# Mutational analysis of a minibinder against a phage tail assembly protein

The target is a phage tail assembly protein from Enterobacteriaceae.

Target sequence: MESENTIILKKPITAHGEELKELTFREPTGKDIRKNGWPYTMSAGGNIILSGPVIAAYIQDLAGVNPAAVDSMHPTDVNTVGWKIAGFFLVD

Starting minibinder sequence: NKKVDKILKLLQKAADKGVNKVTEKEAKKIKDAFKAVEKDSSKELKQALEDNAEEFKATALRLIPGLPVDAMSPFEIVKMMVKVVLLNAAMANQ

Predicted structure:
Amino acid sequence: MESENTIILKKPITAHGEELKELTFREPTGKDIRKNGWPYTMSAGGNIILSGPVIAAYIQDLAGVNPAAVDSMHPTDVNTVGWKIAGFFLVD
Amino acid sequence: NKKVDKILKLLQKAADKGVNKVTEKEAKKIKDAFKAVEKDSSKELKQALEDNAEEFKATALRLIPGLPVDAMSPFEIVKMMVKVVLLNAAMANQ
């Protein structure tokens, strides 16, 4: 991950008729939270548990890709992107 | 490198206890140790992070199950561990 907000995909996807080998994410705002909610919950033991449906919505909104493109992503890429997205919401 | 060794040892201790059992005092030590690492832009610090990459990955997977450590730089891994420790400390009484 050389660029902080760009993730290189293990499996390229097609979005808007073009092959994408990477996704670039804008930072989320309060409006994104109002629309989509939080991308994670916390277990009683303090573990972060990613919310898959919310992650998918954030990928659409933050990377500007259509739902079909997100649906086609390799599960490992979704996990990598999901943790990147969750990281925007954690304390500094 | 002293800064990298310190943060690694502190994070390993946190992983040994469990992320939800880190005290406010321990969280402050971890925060301060990370700020020293974050402030240092030398090649020597960057190399020390890389030299300890496997230990950081192992520690991170104990603290944050499911973290994609192989897709992250050592600095990113350390930063995520610190964030999760600080979040847990903020939510817990100490």

All structures and mutational effects described here are computed rather than measured.

## Pro68Tyr

Pro68Tyr is likely a large setback. In the starting design, this binder loop proline rests against the target's Thr80 and Trp83, whereas the variant cannot be placed reliably on the target. Tyrosine may be too bulky, or the loop may need proline's rigidity. The starting design remains the parent sequence, the best design so far and the basis of the next variant.

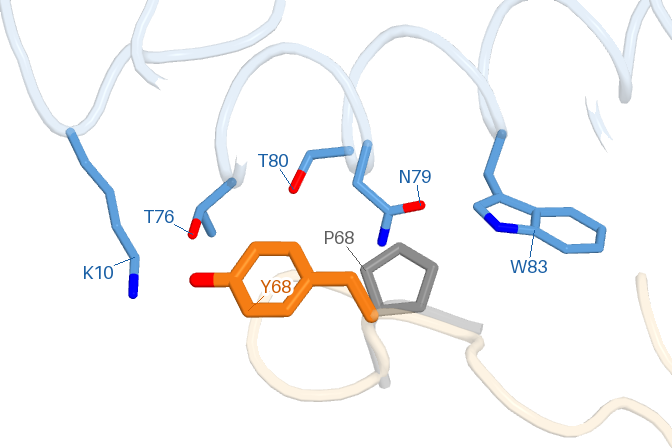
Pro68Tyr laid onto the parent's pose, with the old side chain gray, the new one orange and target residues, including Thr80 and Trp83, blue. Only one of the repeated predictions is pictured each time, with dashes for its possible hydrogen bonds; some don't hold up in repeat predictions, and the text doesn't count them.

## Pro65Leu/Lys83Phe/Asn88Asp

With Pro65Leu/Lys83Phe/Asn88Asp, predicted binding comes out far weaker than for the parent sequence, which is retained. Binder Pro65 only grazes the target, but Lys83 hydrogen-bonds to the target's Gly87 backbone, packs against its Leu90 and forms a salt bridge with its Asp92. Binder Asn88 hydrogen-bonds to the target's Gly46 backbone. The variant has no dependable pose, plausibly because these polar links are disrupted, although no mutation can be blamed individually.

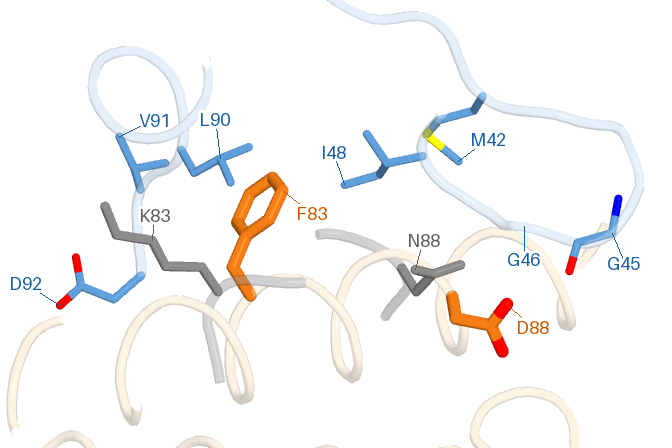
Lys83Phe and Asn88Asp with target Gly46, Leu90 and Asp92.

## Ala71Gln

Against the target, the Ala71Gln variant is predicted to perform on par with the parent sequence, and it is not kept. Both loop residues merely brush target Thr80, so the longer polar side chain apparently finds no partner.

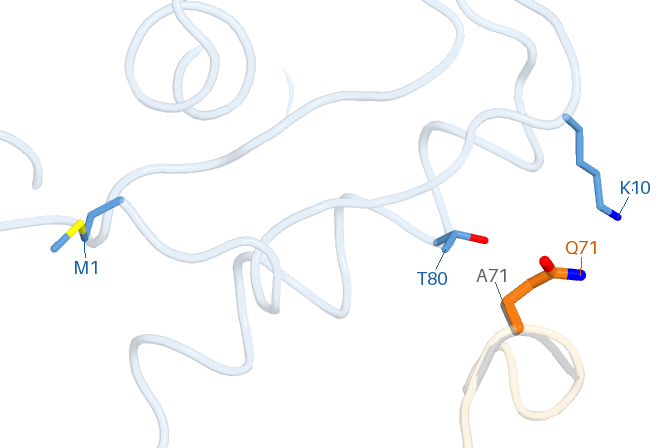
Ala71Gln with target Met1, Lys10 and Thr80.

## Glu76Met

Glu76Met is likely neutral, and glutamate stays. This position in the binder's fourth helix makes no persistent target contact with either residue, which may explain why its charge seems dispensable.

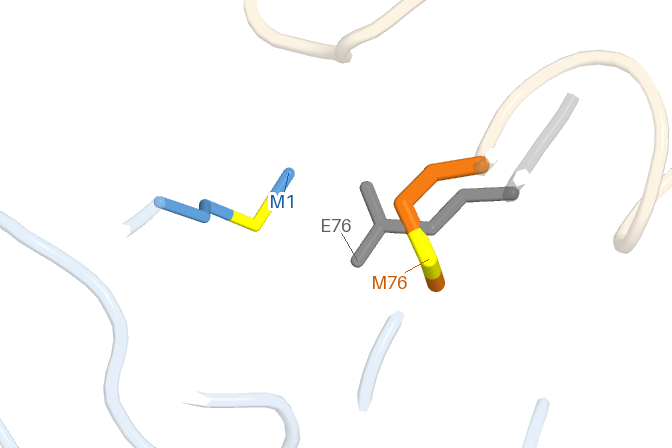
Glu76Met with target Met1.

## Met80Gln/Leu86Phe/Met91Leu

With Met80Gln/Leu86Phe/Met91Leu, computed binding is far weaker than for the parent sequence, and the set is discarded. In the parent, Met91 packs against target Met42, Met80 skims target Trp83, Gly87 and Leu90, and Leu86 skims target Val91 and Asp92. No convincing complex emerges for the variant. Reshaping this nonpolar surface may spoil its fit, but the mutations' effects cannot be separated.

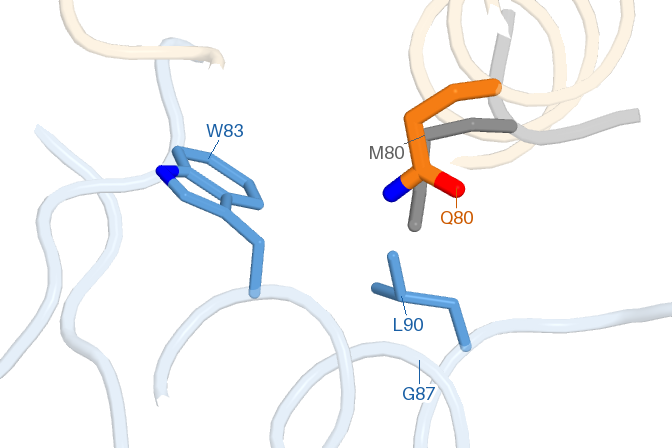
Met80Gln with target Trp83, Gly87 and Leu90.

## Glu76Arg/Lys83Leu/Val84Ala

The Glu76Arg/Lys83Leu/Val84Ala variant is predicted to perform far worse than the parent sequence and is dropped. Its placement is uncertain. Leucine cannot reproduce the lysine's polar links to target Gly87 and Asp92, and alanine shortens a side chain bordering target Ile48 and Leu90. Either could contribute, as could the charge reversal at binder position 76.

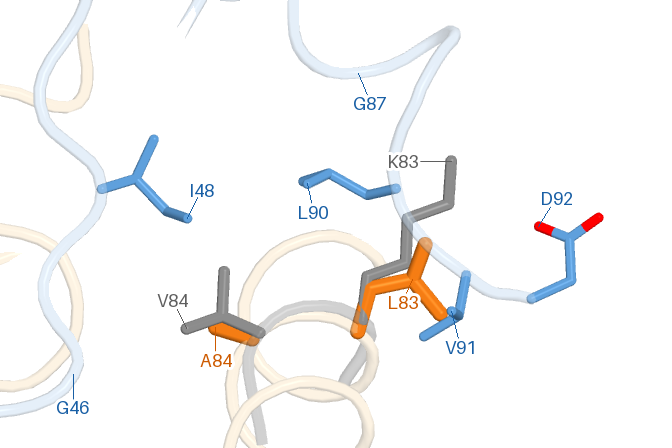
Lys83Leu and Val84Ala laid onto the parent's pose, with target Ile48, Gly87, Leu90 and Asp92.

## Ile64Phe

Ile64Phe is likely a setback, so the parent sequence stands. The binder's loop isoleucine lies against target Trp83, but with phenylalanine no binding arrangement is well supported. Although aromatic rings can stack, this site may lack room for another.

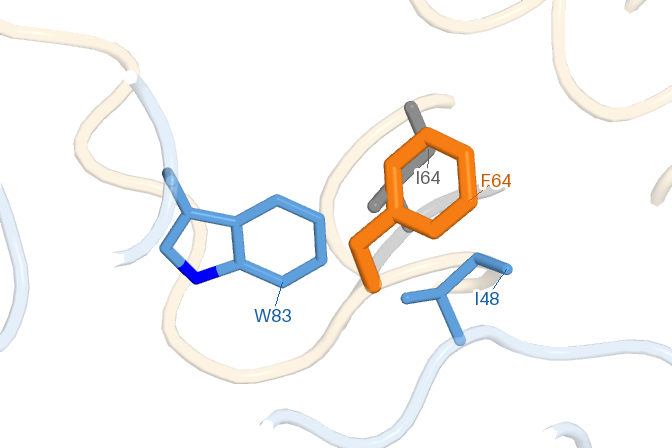
Ile64Phe with target Ile48 and Trp83.

## Leu67Gln

With Leu67Gln, modelled binding comes out much weaker than for the parent sequence, and leucine is retained. This binder residue also packs against target Trp83, and the variant loses a well-defined pose. A polar amide is probably a poor cover for the largely hydrophobic indole ring.

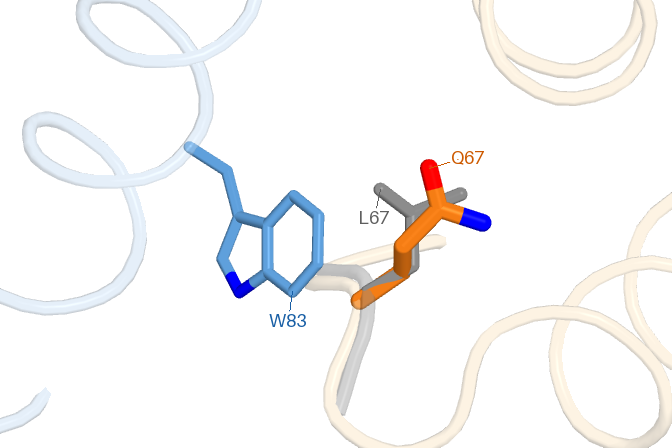
Leu67Gln with target Trp83.

## Val84Leu

The Val84Leu variant is expected to perform worse than the parent sequence and is set aside. Valine scarcely reaches target Ile48 and Leu90, whereas leucine packs against Ile48. The added contact does not explain the decline, and it shows that closer packing need not improve a design.

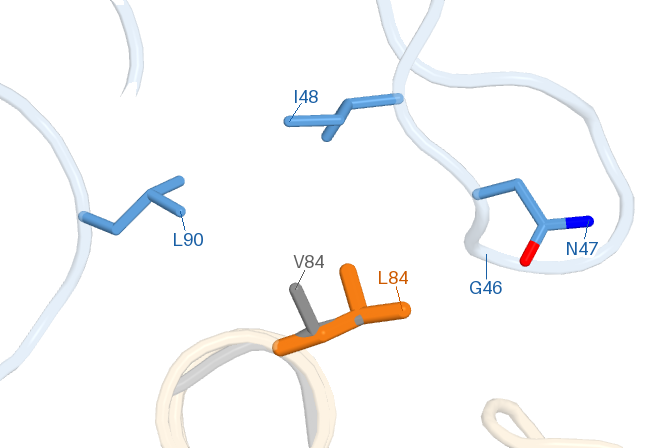
Val84Leu with target Ile48 and Leu90.

## Pro68Leu

Pro68Leu is likely a major setback, and proline stays. Its packing against target Thr80 and Trp83 gives way to an unreliable model of the complex. Since aliphatic and aromatic replacements both fare badly, proline's compact ring or constrained backbone probably matters more than hydrophobicity alone.

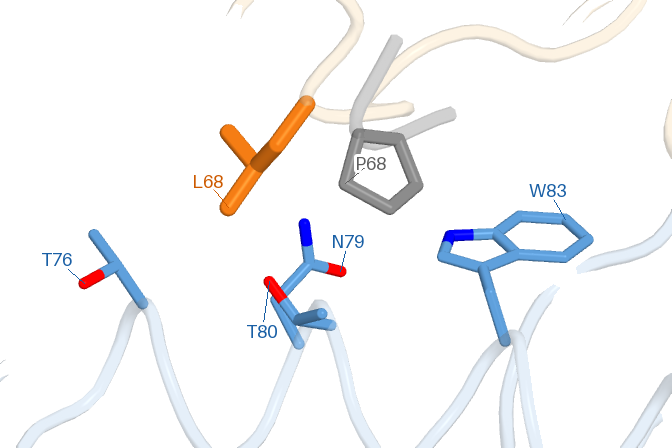
Pro68Leu with target Asn79, Thr80 and Trp83.

## Leu86Ile

With Leu86Ile, predicted binding about equals that of the parent sequence, which is kept. Leucine makes glancing contact with target Val91 and Asp92, and isoleucine makes none consistently, suggesting that this contact contributes little.

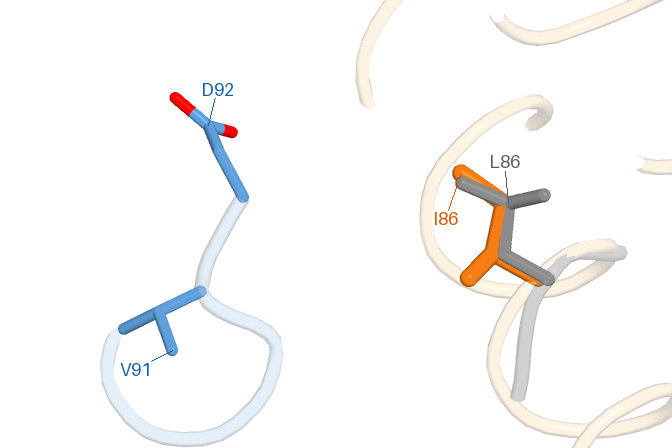
Leu86Ile with target Val91 and Asp92.

## Gly66Tyr/Glu76Leu/Lys83Phe

The Gly66Tyr/Glu76Leu/Lys83Phe variant is predicted to fare far worse than the parent sequence and is rejected. The backbone of binder Gly66 ordinarily hydrogen-bonds to target Asn79 and Trp83, but the variant cannot be positioned with confidence. Tyrosine may distort the loop, and phenylalanine cannot supply the lysine's polar contacts. Neither effect is isolated.

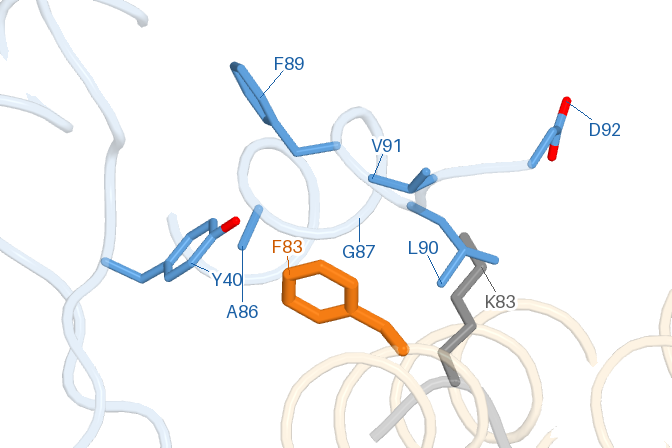
Lys83Phe with target Gly87, Leu90 and Asp92.

## Leu87Gln

Leu87Gln is likely an improvement. Leucine, in the binder's fourth helix, packs only against target Met42. Glutamine preserves that contact, adds packing against target Leu90 and Val91, and hydrogen-bonds to the Val91 backbone. The site seems to reward a side chain that combines packing with a polar tip. This variant becomes the parent sequence.

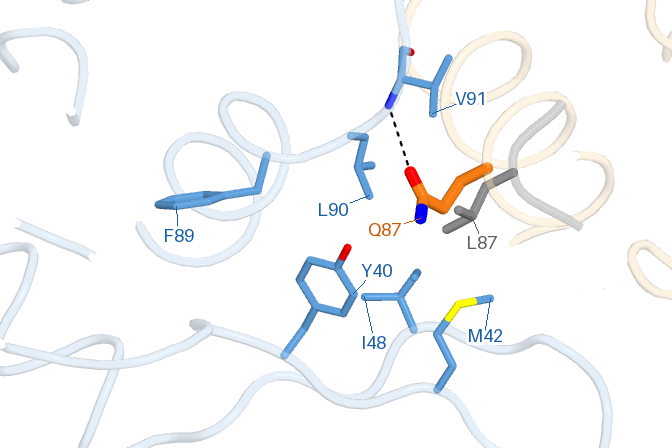
Leu87Gln with target Met42, Leu90 and Val91.

## Gln87Gly

With Gln87Gly, computed binding comes out weaker than for the new parent sequence, so glutamine remains. The packing and hydrogen bond vanish, leaving only a faint touch on target Val91. Losing the side chain is the likeliest cause, although glycine may also loosen the helix.

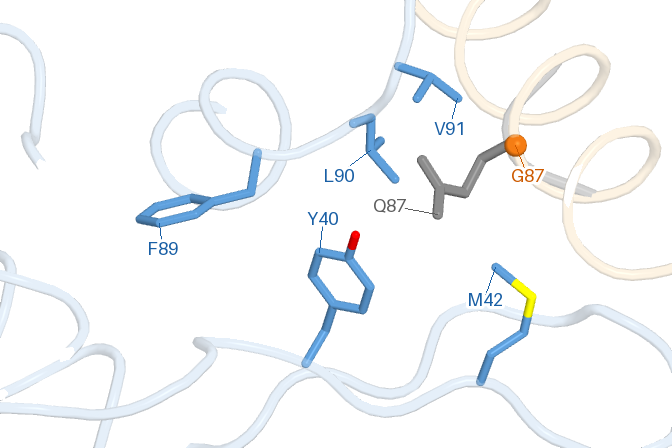
Gln87Gly with target Met42, Leu90 and Val91.

## Ala90Tyr

Against the target, the Ala90Tyr variant is expected to roughly match the parent sequence, and it is not adopted. Alanine has no lasting target contact, while tyrosine leans on target Val91. That extra packing brings no evident benefit.

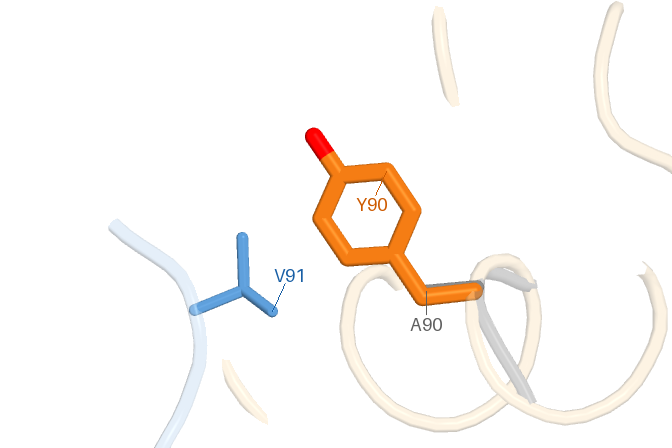
Ala90Tyr with target Val91.

## Thr23Ser/Ala53Ser/Ile64Ala

Thr23Ser/Ala53Ser/Ile64Ala is likely a large improvement. Binder positions 23 and 53 have no regular target contact before or after, and Ala64 still packs against target Trp83. Elsewhere, binder Asn20 gains a hydrogen bond to the target's Ala44 backbone, and binder Pro65 settles against target Asn47.

A smaller residue at position 64 may let the loop seat more closely, consistent with the poor result for phenylalanine. The serines could also act through the binder's fold, however, so the credit belongs to the set. All three mutations enter the parent sequence.

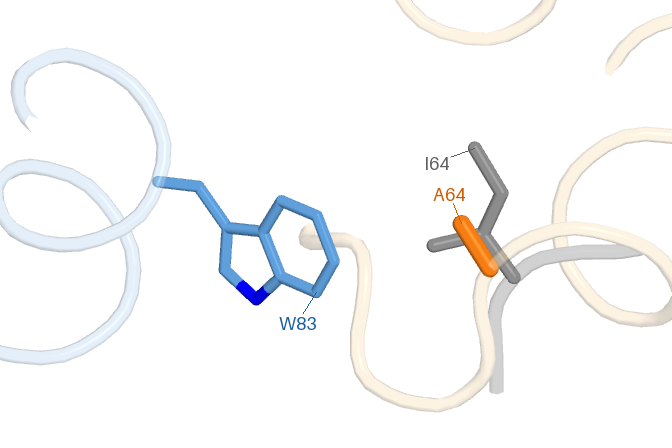
Ile64Ala with target Trp83.

## Pro65His

With Pro65His, predicted binding is weaker than for the parent sequence, which keeps its proline. Packing against target Asn47 is replaced by marginal contacts with target Asn47, Ile48 and Trp83. Histidine may fit less snugly or hold the loop less firmly.

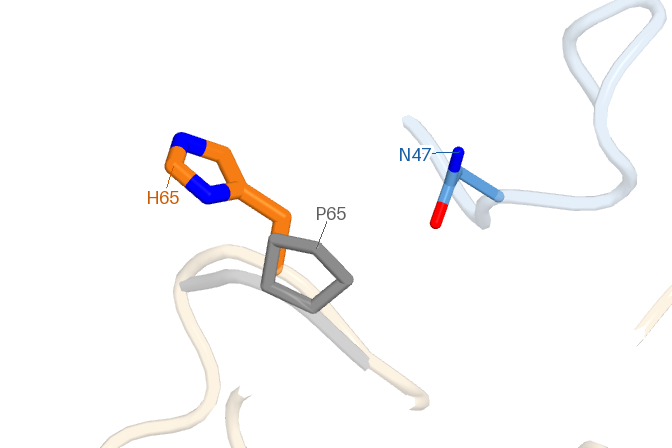
Pro65His with target Asn47.

## Gly66Phe/Leu86Trp/Asn88Ile

The Gly66Phe/Leu86Trp/Asn88Ile variant is predicted to perform far worse than the parent sequence and is not carried forward. In the parent, Gly66 hydrogen-bonds to target Asn79 and Trp83, Leu86 now packs against target Val91, and Asn88 hydrogen-bonds to target Gly46. The variant yields no trustworthy complex. Crowding and the loss of the asparagine amide are plausible causes, but they cannot be disentangled.

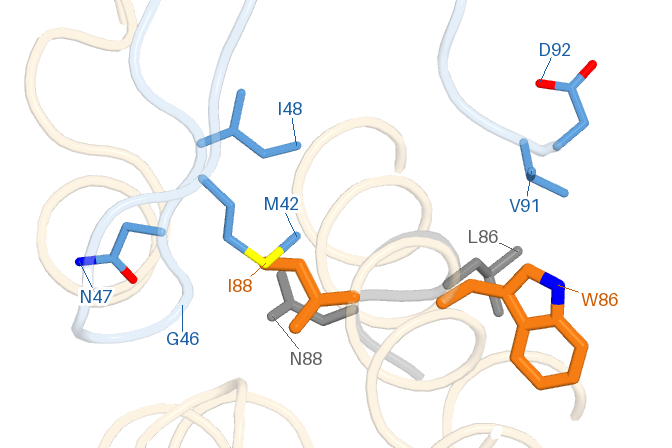
Asn88Ile and Leu86Trp with target Gly46, Val91 and Asp92.

## Gln87Tyr

Gln87Tyr is likely an improvement. In the current parent sequence, glutamine packs against target Leu90 and Val91 and hydrogen-bonds to the latter's backbone. Tyrosine instead hydrogen-bonds to target Tyr40 and packs against the target's Tyr40, Met42, Ile48 and Leu90. Its ring probably fills this hydrophobic patch more fully while retaining a polar tip.

Nearby contacts also shift. Binder Lys83 loses its packing against target Leu90 and its salt bridge to target Asp92, which now pairs with binder Lys31 and contacts binder Ala90. The mutation is kept.

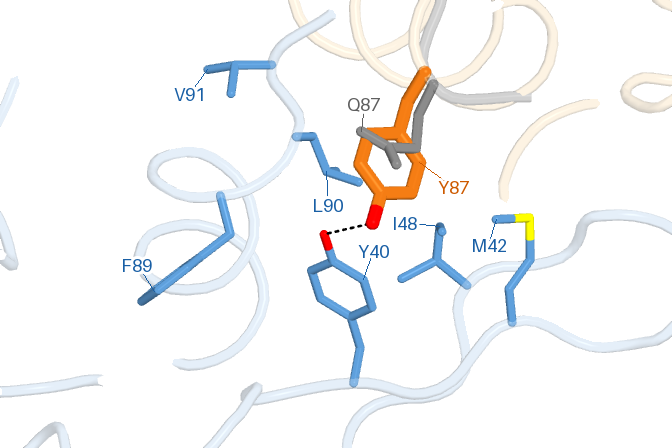
Gln87Tyr with target Tyr40, Met42, Ile48 and Leu90.

## The final design: Thr23Ser/Ala53Ser/Ile64Ala/Leu87Tyr

The best design overall carries Thr23Ser/Ala53Ser/Ile64Ala/Leu87Tyr. It is predicted to bind far better than the starting design, and its interface is modelled with confidence.

Final sequence: NKKVDKILKLLQKAADKGVNKVSEKEAKKIKDAFKAVEKDSSKELKQALEDNSEEFKATALRLAPGLPVDAMSPFEIVKMMVKVVLYNAAMANQ

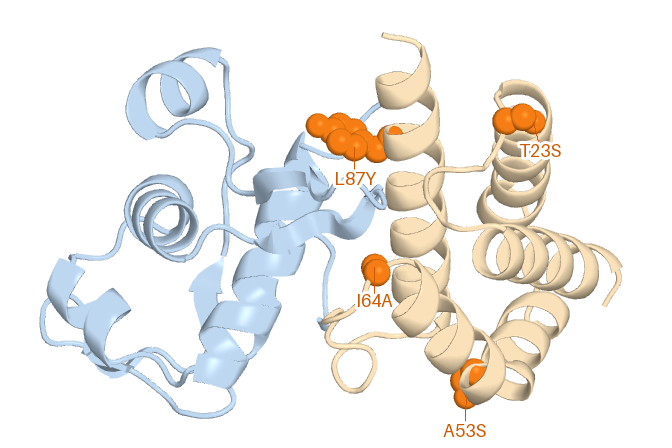
The final complex, with the target pale blue, the binder pale orange and side chains that differ from the start as orange spheres.

Around target Trp83, the predictions favor a compact binder loop: a small residue at 64, prolines at 65 and 68, and hydrophobic leucine at 67, with Gly66 supplying backbone hydrogen bonds. Every variant placing an aromatic residue in this stretch is disfavored. At the target patch formed by Tyr40, Met42, Ile48 and Leu90, they favor a residue at binder position 87 that both packs and hydrogen-bonds, with tyrosine the best of those tried.

The modelled interface also uses polar binder side chains to engage the target's backbone, with Asn20, Lys83 and Asn88 reaching target Ala44, Gly87 and Gly46, respectively. Binder Lys31 and Lys79 complement the target's acidic Asp92 and Glu4, and binder Met91 covers target Met42. Retaining binder Gly66, Lys83, Asn88 and Met91 appears prudent, although they are only ever mutated in combinations. The single substitutions tried at binder positions 71, 76, 86 and 90 make little predicted difference, whereas enlarging Val84 to leucine, making position 67 polar or removing the side chain at 87 is expected to weaken binding.